The target is ribosomal protein L26 from *Hamiltosporidium*, and the binder is an antibody Fv with a heavy-chain and a light-chain variable domain.

Target sequence: MKFNKQVSSSRRKNRKRHFNASEEDRTKTMKCTLSKELRSLYGMRALPICVNDTVEVMRGQFKSIKGRVVEVIYKTYKVHVESCEVTKKSGQKVFMPIYYSNLRIHKLHIDEERMSYINRMVQSKKKVVEITSDTRLEVQ

Starting design: VH: DVQLVESGGGLVQPGGSLRLSCTVSGISGSIVFDTWVRQAPGKGLEYIGYISNLGIERYADSVKGRFTISKDTSKNTVYLQMNSLRAEDTAVYYCARLEFVILNSMLWGQGTLVTVSS VL: DIQMTQSPSTLSASVGDRVTITCQSSQNDDGNIIVSWYQQKPGKAPKLLIYWAKRLQSGVPSRFSGSGSGTEFTLTISSLQPDDFATYYCAGLGYYFLITFGQGTKLEIK

This is the structural model for those sequences.
Amino acid sequence: MKFNKQVSSSRRKNRKRHFNASEEDRTKTMKCTLSKELRSLYGMRALPICVNDTVEVMRGQFKSIKGRVVEVIYKTYKVHVESCEVTKKSGQKVFMPIYYSNLRIHKLHIDEERMSYINRMVQSKKKVVEITSDTRLEVQ
Amino acid sequence: DVQLVESGGGLVQPGGSLRLSCTVSGISGSIVFDTWVRQAPGKGLEYIGYISNLGIERYADSVKGRFTISKDTSKNTVYLQMNSLRAEDTAVYYCARLEFVILNSMLWGQGTLVTVSS
Amino acid sequence: DIQMTQSPSTLSASVGDRVTITCQSSQNDDGNIIVSWYQQKPGKAPKLLIYWAKRLQSGVPSRFSGSGSGTEFTLTISSLQPDDFATYYCAGLGYYFLITFGQGTKLEIK
């Protein structure tokens, strides 16, 4: 009979995976919808928000303001956007944290990492479409 | 390797129509933009427009309404339909492909000459 | 549409000279304008030299370099060779993937 050592090790590994999966889930959950133009261009409805994206605030006191993403705060699901600032009692201006679901992306910041992400997402969808339309024709 | 071969160029009367073809080898797992670019004799390059593999079409203002880009994926062929041709449309027409994954470069065909004159 | 203004239109130079060609875009987009440089010889399709403003394409001699950001971009040839006499174009890839070419710079032997 095995001693309880394996069970203890398994529980420690499960807590570590849960913590890491939660961080990955938070990153994947912070998808913002794309503008109509971007949806057509990229063939997808939403992408994970990135620093330097240009977004429109869809709700709240900054509704209709467009600005560049300055910071993404995964811990609270909030985003700091240029021109979306409030003045504290001290007179100091700070960014108003905006919940990611209230944002729409109008311009993407494109770098090699993001191109790779978008390409992988398009490849997954294109494979399915090509199998049903183009790749299936090859079999025929 | 992607290869592009244009065909369909020739002599056309003013007011006429002509369809150019571009055979494009290879299917990309990326977003691609199949484009047409023209160059009048002794002049610079002029962008015409594109059709993406997602079906989005965009055109330069100079040719909007007269030129149409289309694609037949079963034949791996991109078309440029040119209507109401004018003498100033005389040019070498290139097809080219821009792949999203490498965004900064186009792969070009060798071009096909279109001459619009009486 | 982005407009790309290229200068000079014609440049006369000798083998061994250092030359610089400038291209200016109509918009300052933080990293959203992708600039490329092309070389074209008579009767041939353009050939890519530089992409992402400064990255050298595989197989292109290292005497070619690109620089710039914001609205101003340059192509530099550090020591001209006989094979470098050609026409050069900048190209701006805009936000919706429309391409705008500069008007070209013809590099002629002096």

Structures and changes in binding alike are computed here, not measured, and residues are numbered sequentially along each chain shown.

### Variant 1: heavy-chain L54F

The substitution L54F, in the second heavy-chain loop (CDR-H2), leaves predicted binding about where it was. In the starting design, heavy-chain Leu54 rests against target Tyr42. Phe54 keeps that contact and adds one with target Gly43, while heavy-chain Ser30 picks up a contact with target Gln123. An aromatic ring can plausibly stack near a tyrosine, but leucine already covers the same residue, so the extra contact may add little. The starting design remains the running best, with Leu54 in place.

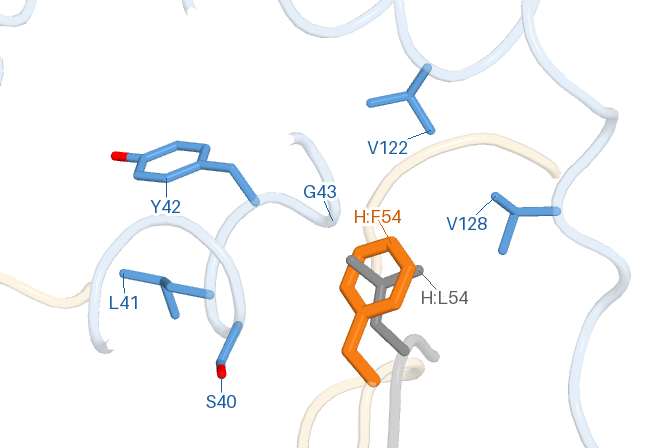
Heavy-chain L54F, with the old side chain in gray, the new one in orange and target residues, including Tyr42 and Gly43, in blue. These views use one predicted model apiece and draw its polar contacts as dashes; a bond that most other predictions lack is treated as absent in the text.

### Variant 2: heavy-chain F33G

Replacing Phe33 with glycine in CDR-H1, the substitution F33G, is predicted to weaken binding. Phe33 makes only light contact with target Leu41 in the running best, and Gly33 has no reliably modelled position against the target. The likely reason is the loss of aromatic bulk beside a hydrophobic leucine, since glycine has no side chain to offer in its place. The variant is set aside and Phe33 stays.

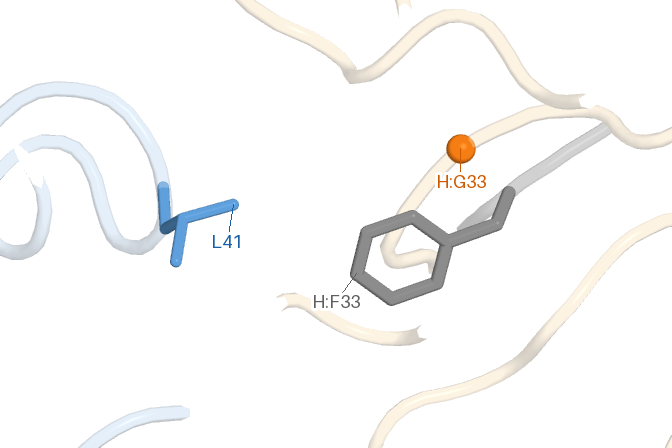
Heavy-chain F33G beside target Leu41.

### Variant 3: heavy-chain S30L + Y50R

This variant joins S30L in CDR-H1 to Y50R in CDR-H2, and the modelled interface deteriorates by a large margin. In the running best, heavy-chain Ser30 hydrogen-bonds to target Asn119, and heavy-chain Tyr50 lies lightly against target Leu41. Neither Leu30 nor Arg50 is placed with any confidence in the new model. A charged arginine is a poor match for hydrophobic Leu41, which may contribute, but the two substitutions arrive together and the loss cannot be assigned to either one. Both are dropped.

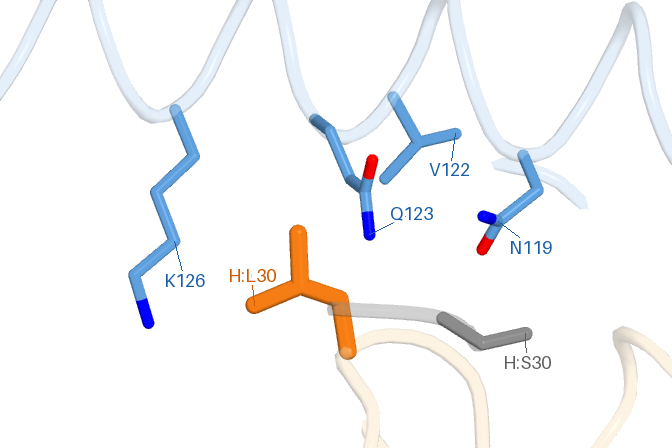
Heavy-chain S30L, with target Asn119, Val122, Gln123 and Lys126.

### Variant 4: heavy-chain S30G

With S30G alone in CDR-H1, predicted binding is essentially unchanged. The hydrogen bond from heavy-chain Ser30 to target Asn119 disappears, and Gly30 only grazes target Asn119 and Gln123. The binder shifts in its modelled pose, and the backbone of neighbouring heavy-chain Ile31 now hydrogen-bonds to Asn119. That new bond may make up for the lost one, which would account for the even result. The running best keeps Ser30.

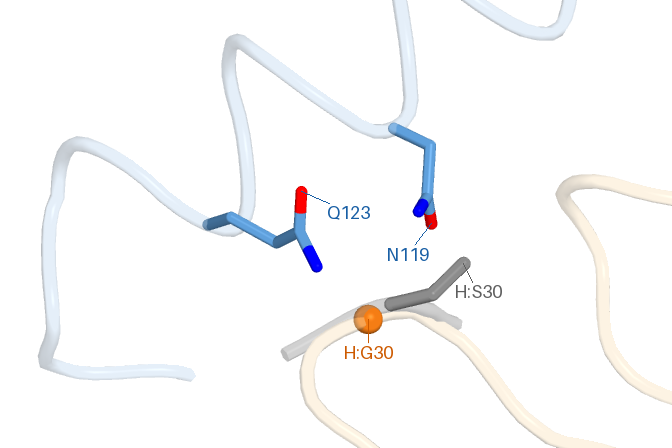
Heavy-chain S30G near target Asn119 and Gln123, with the old binder laid onto the new pose.

### Variant 5: heavy-chain G29L

G29L, one position earlier in CDR-H1, also scarcely alters predicted binding. Heavy-chain Gly29 sits loosely near target Asn119, Val122, Gln123 and Lys126. Leu29, though larger, stays near Gln123 alone, and only weakly. Much of this surface is polar or charged, so a greasy side chain probably finds little to hold. The substitution is not carried forward.

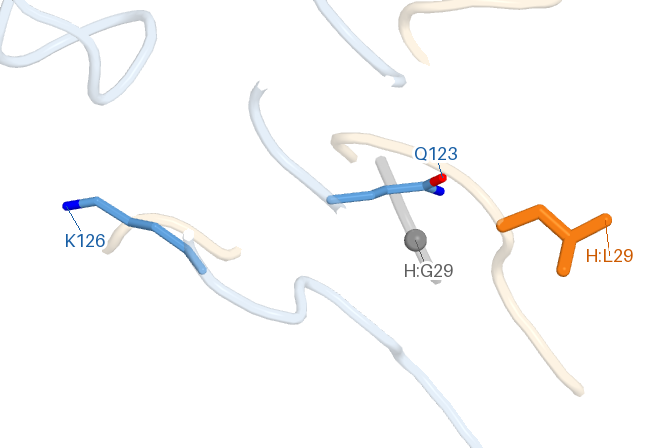
Heavy-chain G29L near target Gln123 and Lys126.

### Variant 6: heavy-chain S30D

The substitution S30D in CDR-H1 is predicted to bind about as well as the running best. Asp30 preserves the hydrogen bond to target Asn119 that heavy-chain Ser30 makes, and it also lies closer against that residue. Both side chains are small and polar, so each can plausibly satisfy asparagine, and the added negative charge brings no visible benefit. Ser30 stays in the running best.

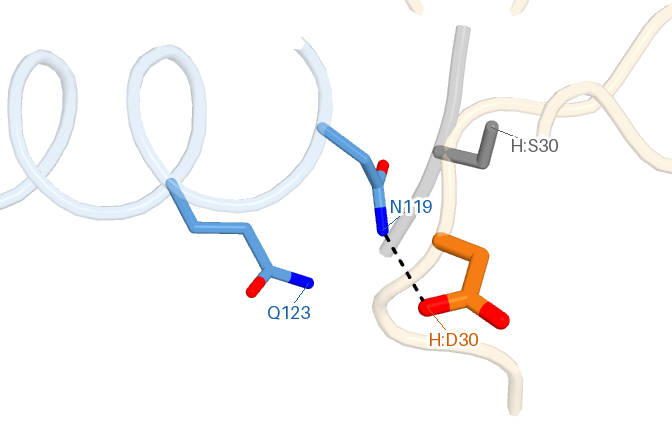
Heavy-chain S30D near target Asn119 and Gln123.

### Variant 7: heavy-chain V101S + light-chain Y96D

V101S in CDR-H3 and Y96D in CDR-L3 are made together, and the pair is predicted to strengthen binding by a large margin. Before the change, heavy-chain Val101 leans on target Asn119 and light-chain Tyr96 on target Glu37. Afterwards Ser101 lies loosely near target Asn119 and Gln123, and Asp96 is only lightly in reach of target Leu41.

The whole pose shifts. The backbone of light-chain Tyr95 gains a hydrogen bond to target Tyr42, while heavy-chain Leu54 loses its firm contact with that same residue. Serine may suit polar Asn119 better than valine does, but the pair leaves the two contributions unseparated. Both substitutions are carried forward, and this variant becomes the running best.

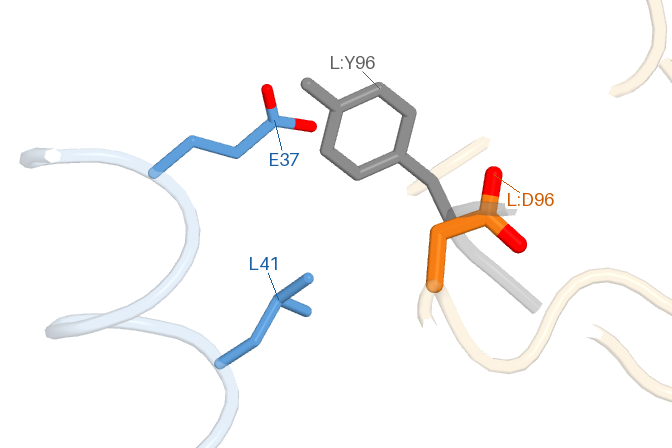
Light-chain Y96D, with target Glu37 and Leu41.

### Variant 8: heavy-chain L54F

L54F returns, now in the new running best, and here it is predicted to weaken binding. Heavy-chain Leu54 sits lightly among target Ser40, Leu41, Tyr42 and Gly43. Phe54 presses on Gly43 instead, and the pose shifts, with light-chain Arg55 gaining contact with target Glu112. The larger ring may fit less easily in the rearranged interface than it did in the starting design. Leu54 is retained.

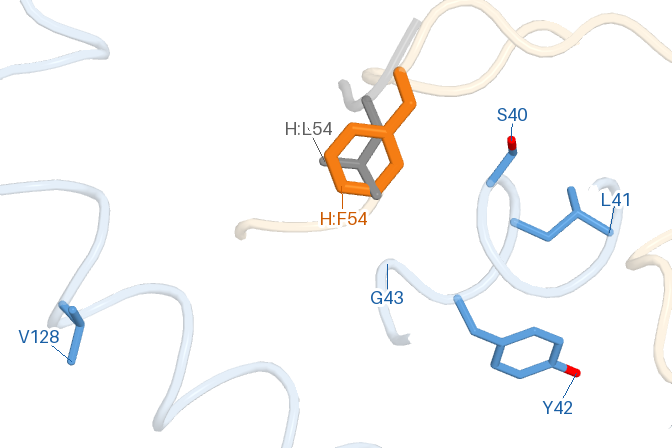
Heavy-chain L54F in the new background, near target Ser40, Leu41, Tyr42 and Gly43.

### Variant 9: light-chain Y95W

In CDR-L3, the substitution Y95W causes the modelled interface to deteriorate. Light-chain Tyr95 touches target Leu38, Lys107, Leu108 and Ile110, and its backbone hydrogen-bonds to target Tyr42. Trp95 keeps that backbone bond and most of the contacts, gaining target Glu37 but giving up Leu108. The broader ring system may simply be too large for a site that tyrosine already fills. The running best keeps Tyr95.

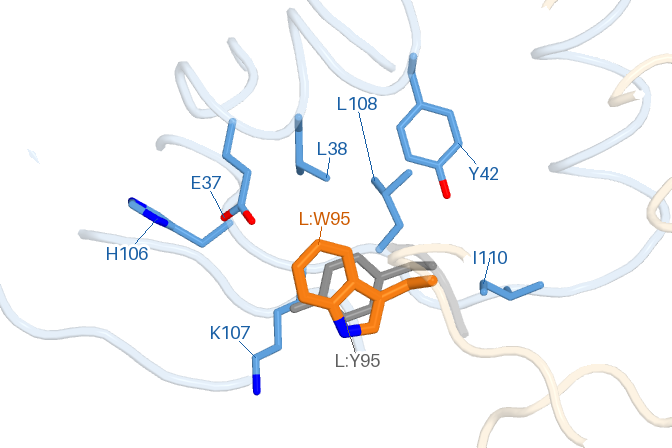
Light-chain Y95W among target residues including Leu38, Tyr42, Lys107, Leu108 and Ile110.

### Variant 10: heavy-chain S30R

S30R, in CDR-H1, makes no real difference to predicted binding. In the current running best, heavy-chain Ser30 lies loosely near target Asn119, Gln123 and Val128. Arg30 reaches further and rests firmly on target Val122, Gln123 and Val128, as the pose shifts. Longer reach and more contact do not translate into a predicted gain, and the contacts alone do not say why. Ser30 is kept.

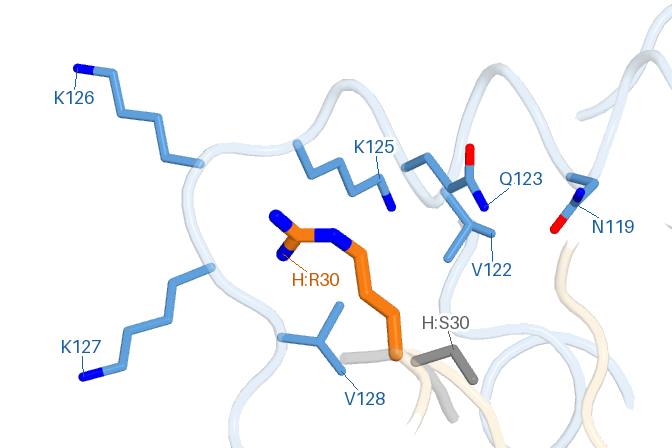
Heavy-chain S30R near target residues including Val122, Gln123 and Val128.

### Variant 11: light-chain D96G

D96G, which removes the aspartate side chain from CDR-L3, is predicted to weaken binding severely. Light-chain Asp96 and its replacement Gly96 both lie only lightly near target Leu41, so direct contact does not explain the size of the loss.

The surroundings do change. The pose moves, and the backbone of light-chain Tyr95 loses its hydrogen bond to target Tyr42, while the Tyr95 side chain gains one to the backbone of target His106. Heavy-chain Leu54 also settles back against Tyr42. Glycine lacks aspartate's charge and makes the loop more flexible, which may destabilize the favored arrangement. Asp96 remains.

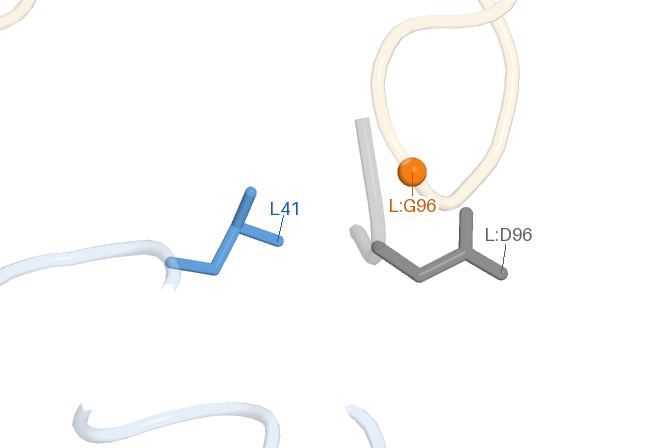
Light-chain D96G near target Leu41.

### Variant 12: light-chain N32Y

The substitution N32Y in CDR-L1 is predicted to weaken binding. The side chain of light-chain Asn32 hydrogen-bonds to target His109 and to the backbone of target Leu108 and Ile110, and it also lies against His109 and Ile110. Tyr32 retains only the contact with His109.

With the shift in pose, light-chain Tyr95 loses its contact with target Leu38 and its backbone bond to target Tyr42. A new salt bridge from light-chain Asp29 to target Lys107, and renewed contact between heavy-chain Leu54 and Tyr42, do not make up the difference. Losing a compact polar side chain that serves several hydrogen bonds is the likeliest cause. Asn32 stays.

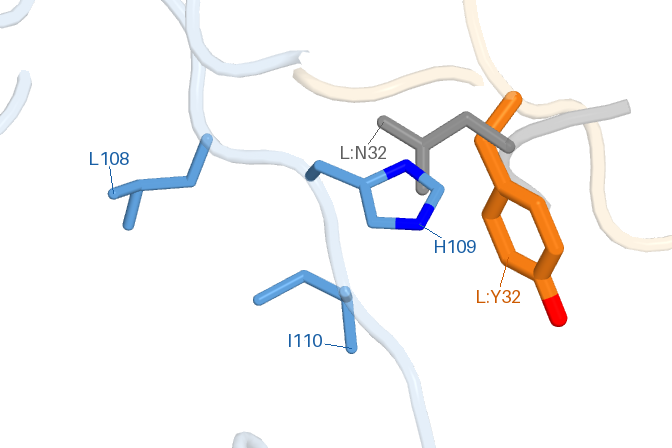
Light-chain N32Y with target Leu108, His109 and Ile110.

### Variant 13: heavy-chain I31K

I31K places a charged side chain in CDR-H1, and predicted binding holds level. Heavy-chain Ile31 sits against target Tyr42 and Val122. Lys31 keeps Tyr42 and loses Val122, but its side chain hydrogen-bonds to the backbone of target Leu41 in a shifted pose. One hydrophobic contact appears to be traded for one polar contact, which fits an even outcome. The running best retains Ile31.

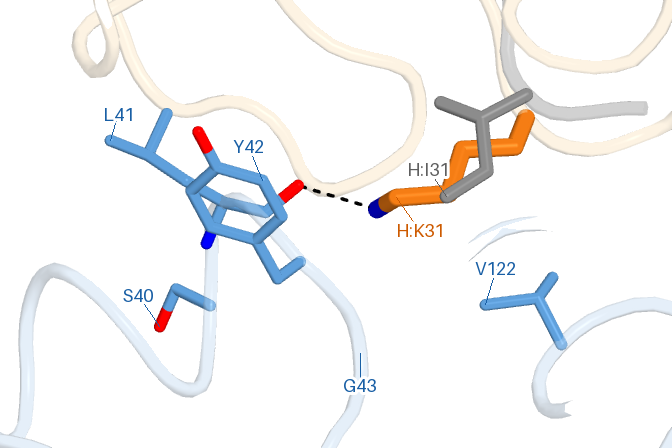
Heavy-chain I31K near target residues including Leu41, Tyr42 and Val122.

### Variant 14: light-chain G94M

For G94M in CDR-L3, the predicted change in binding is negligible. Light-chain Gly94 only skims target Ile110, and the long side chain of Met94 makes no lasting contact with the target. Methionine could in principle add hydrophobic contact with an isoleucine, but in this model it does not reach a stable place to do so. The substitution is left behind.

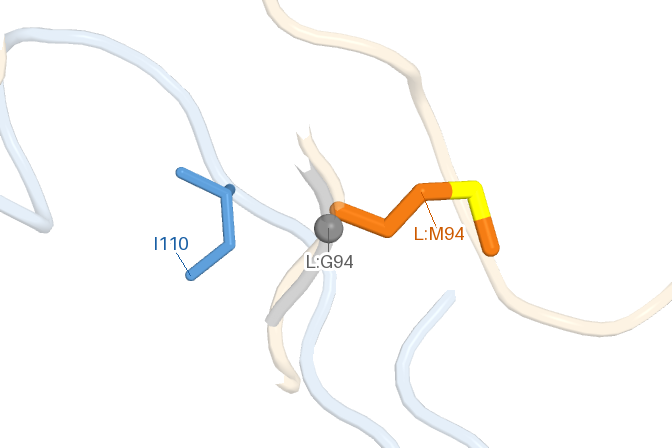
Light-chain G94M near target Ile110.

### Variant 15: heavy-chain I56A

Trimming Ile56 to alanine in CDR-H2, the substitution I56A, is predicted to strengthen binding, by a plain margin rather than a large one. Heavy-chain Ile56 lies against target Ser40 and Leu41, whereas Ala56 keeps only Ser40. The improvement therefore comes with less contact at this position, not more. The pose shifts, and a smaller side chain may relieve crowding and let the rest of the interface settle. I56A is carried forward and the variant becomes the running best.

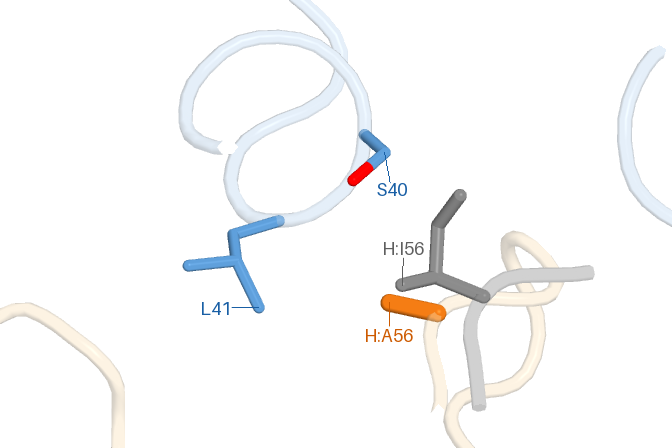
Heavy-chain I56A beside target Ser40 and Leu41.

### Variant 16: heavy-chain I31L + L54F

Here I31L in CDR-H1 accompanies L54F in CDR-H2, and the pair is predicted to weaken binding. Heavy-chain Leu31 keeps target Val122 but loses the contact with target Tyr42 that Ile31 makes. Phe54 lies against target Tyr42, Gly43 and Val122. Heavy-chain Ala56 gains Leu41 and light-chain Asn32 gains Ile110, yet the balance is still unfavorable.

L54F also loses ground alone in variant 8, so it may contribute here, but I31L has no test of its own. Neither substitution is kept.

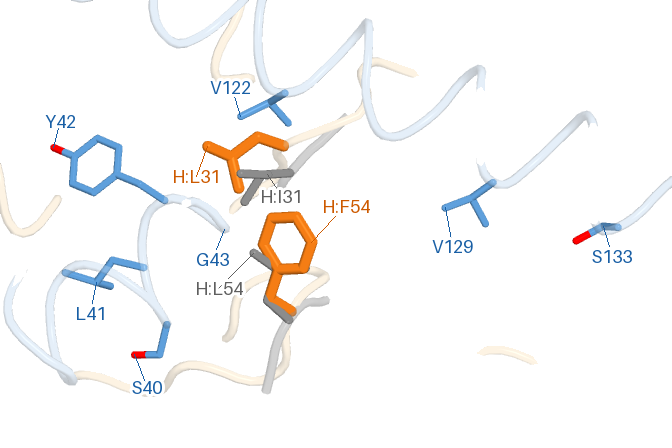
Heavy-chain I31L + L54F near target residues including Tyr42, Gly43 and Val122.

### Variant 17: heavy-chain F100Y + light-chain Y95F

F100Y in CDR-H3 is combined with Y95F in CDR-L3, and the modelled interface deteriorates. Heavy-chain Tyr100 still meets target Tyr42, Met115 and Ile118 but loses Asn119. Light-chain Phe95 repeats every listed contact of Tyr95, including the backbone hydrogen bond to target Tyr42. Elsewhere, heavy-chain Ala56 loses target Ser40, and light-chain Arg55 gains contact with target Glu112. These modest differences do not clearly explain the result, and the two substitutions cannot be separated. Phe100 and Tyr95 both stay.

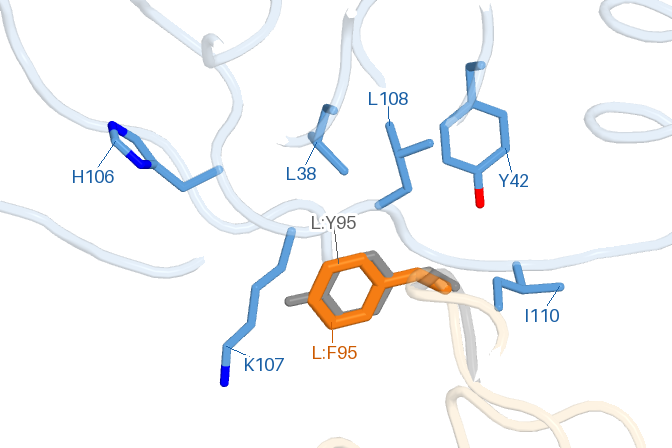
Light-chain Y95F among target residues including Leu38, Tyr42, Lys107 and Leu108.

### The final design

The overall best is the variant that carries heavy-chain V101S and I56A with light-chain Y96D. It is predicted to bind far better than the starting design.

Final design: VH: DVQLVESGGGLVQPGGSLRLSCTVSGISGSIVFDTWVRQAPGKGLEYIGYISNLGAERYADSVKGRFTISKDTSKNTVYLQMNSLRAEDTAVYYCARLEFSILNSMLWGQGTLVTVSS VL: DIQMTQSPSTLSASVGDRVTITCQSSQNDDGNIIVSWYQQKPGKAPKLLIYWAKRLQSGVPSRFSGSGSGTEFTLTISSLQPDDFATYYCAGLGYDFLITFGQGTKLEIK

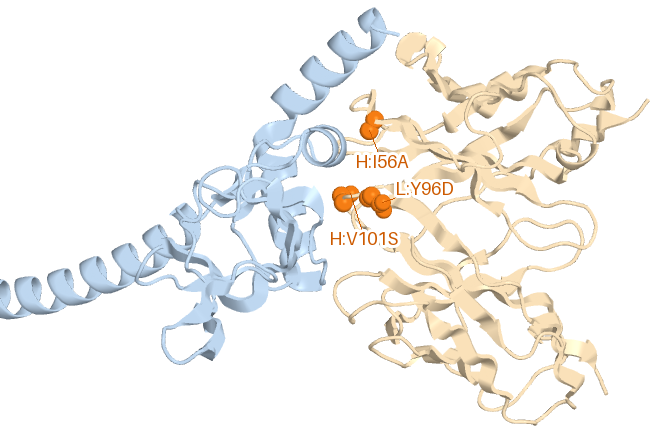
The whole final complex, with the target in pale blue, the binder in pale orange and the side chains that differ from the starting design as orange spheres.

### What this target wants from a binder

The predictions favor a hydrophobic and aromatic core around target Leu41, Tyr42 and Met115. Heavy-chain Phe33, Tyr50, Phe100 and Leu103 supply it together with light-chain Trp52, Tyr95 and Phe97. Phe33 should keep its bulk, since glycine there is unfavorable. Tyr95 looks well sized: tryptophan is worse, and phenylalanine fares badly too, though only alongside F100Y. Y50R likewise fails only in company, so the case against it is suggestive.

In CDR-H2, the predictions favor a small residue at heavy-chain position 56 and leucine at 54, where phenylalanine is neutral at first but unfavorable in the improved background. Filling every gap is not the aim.

Polar groups matter at the edges. Light-chain Arg55 forms a salt bridge with target Glu112, an untested but sensible pairing to keep. Asn32 is better left alone than replaced by tyrosine. Asp96 is strongly preferred to glycine, while its advantage over tyrosine is seen only together with V101S.

Heavy-chain position 30 is permissive, with glycine, aspartate and arginine all about equal to serine; leucine was tried only beside Y50R. Position 31 accepts lysine as readily as isoleucine. Changes at heavy-chain Gly29 and light-chain Gly94 bring no predicted gain, so effort is better spent on the core and on the loops that set the pose.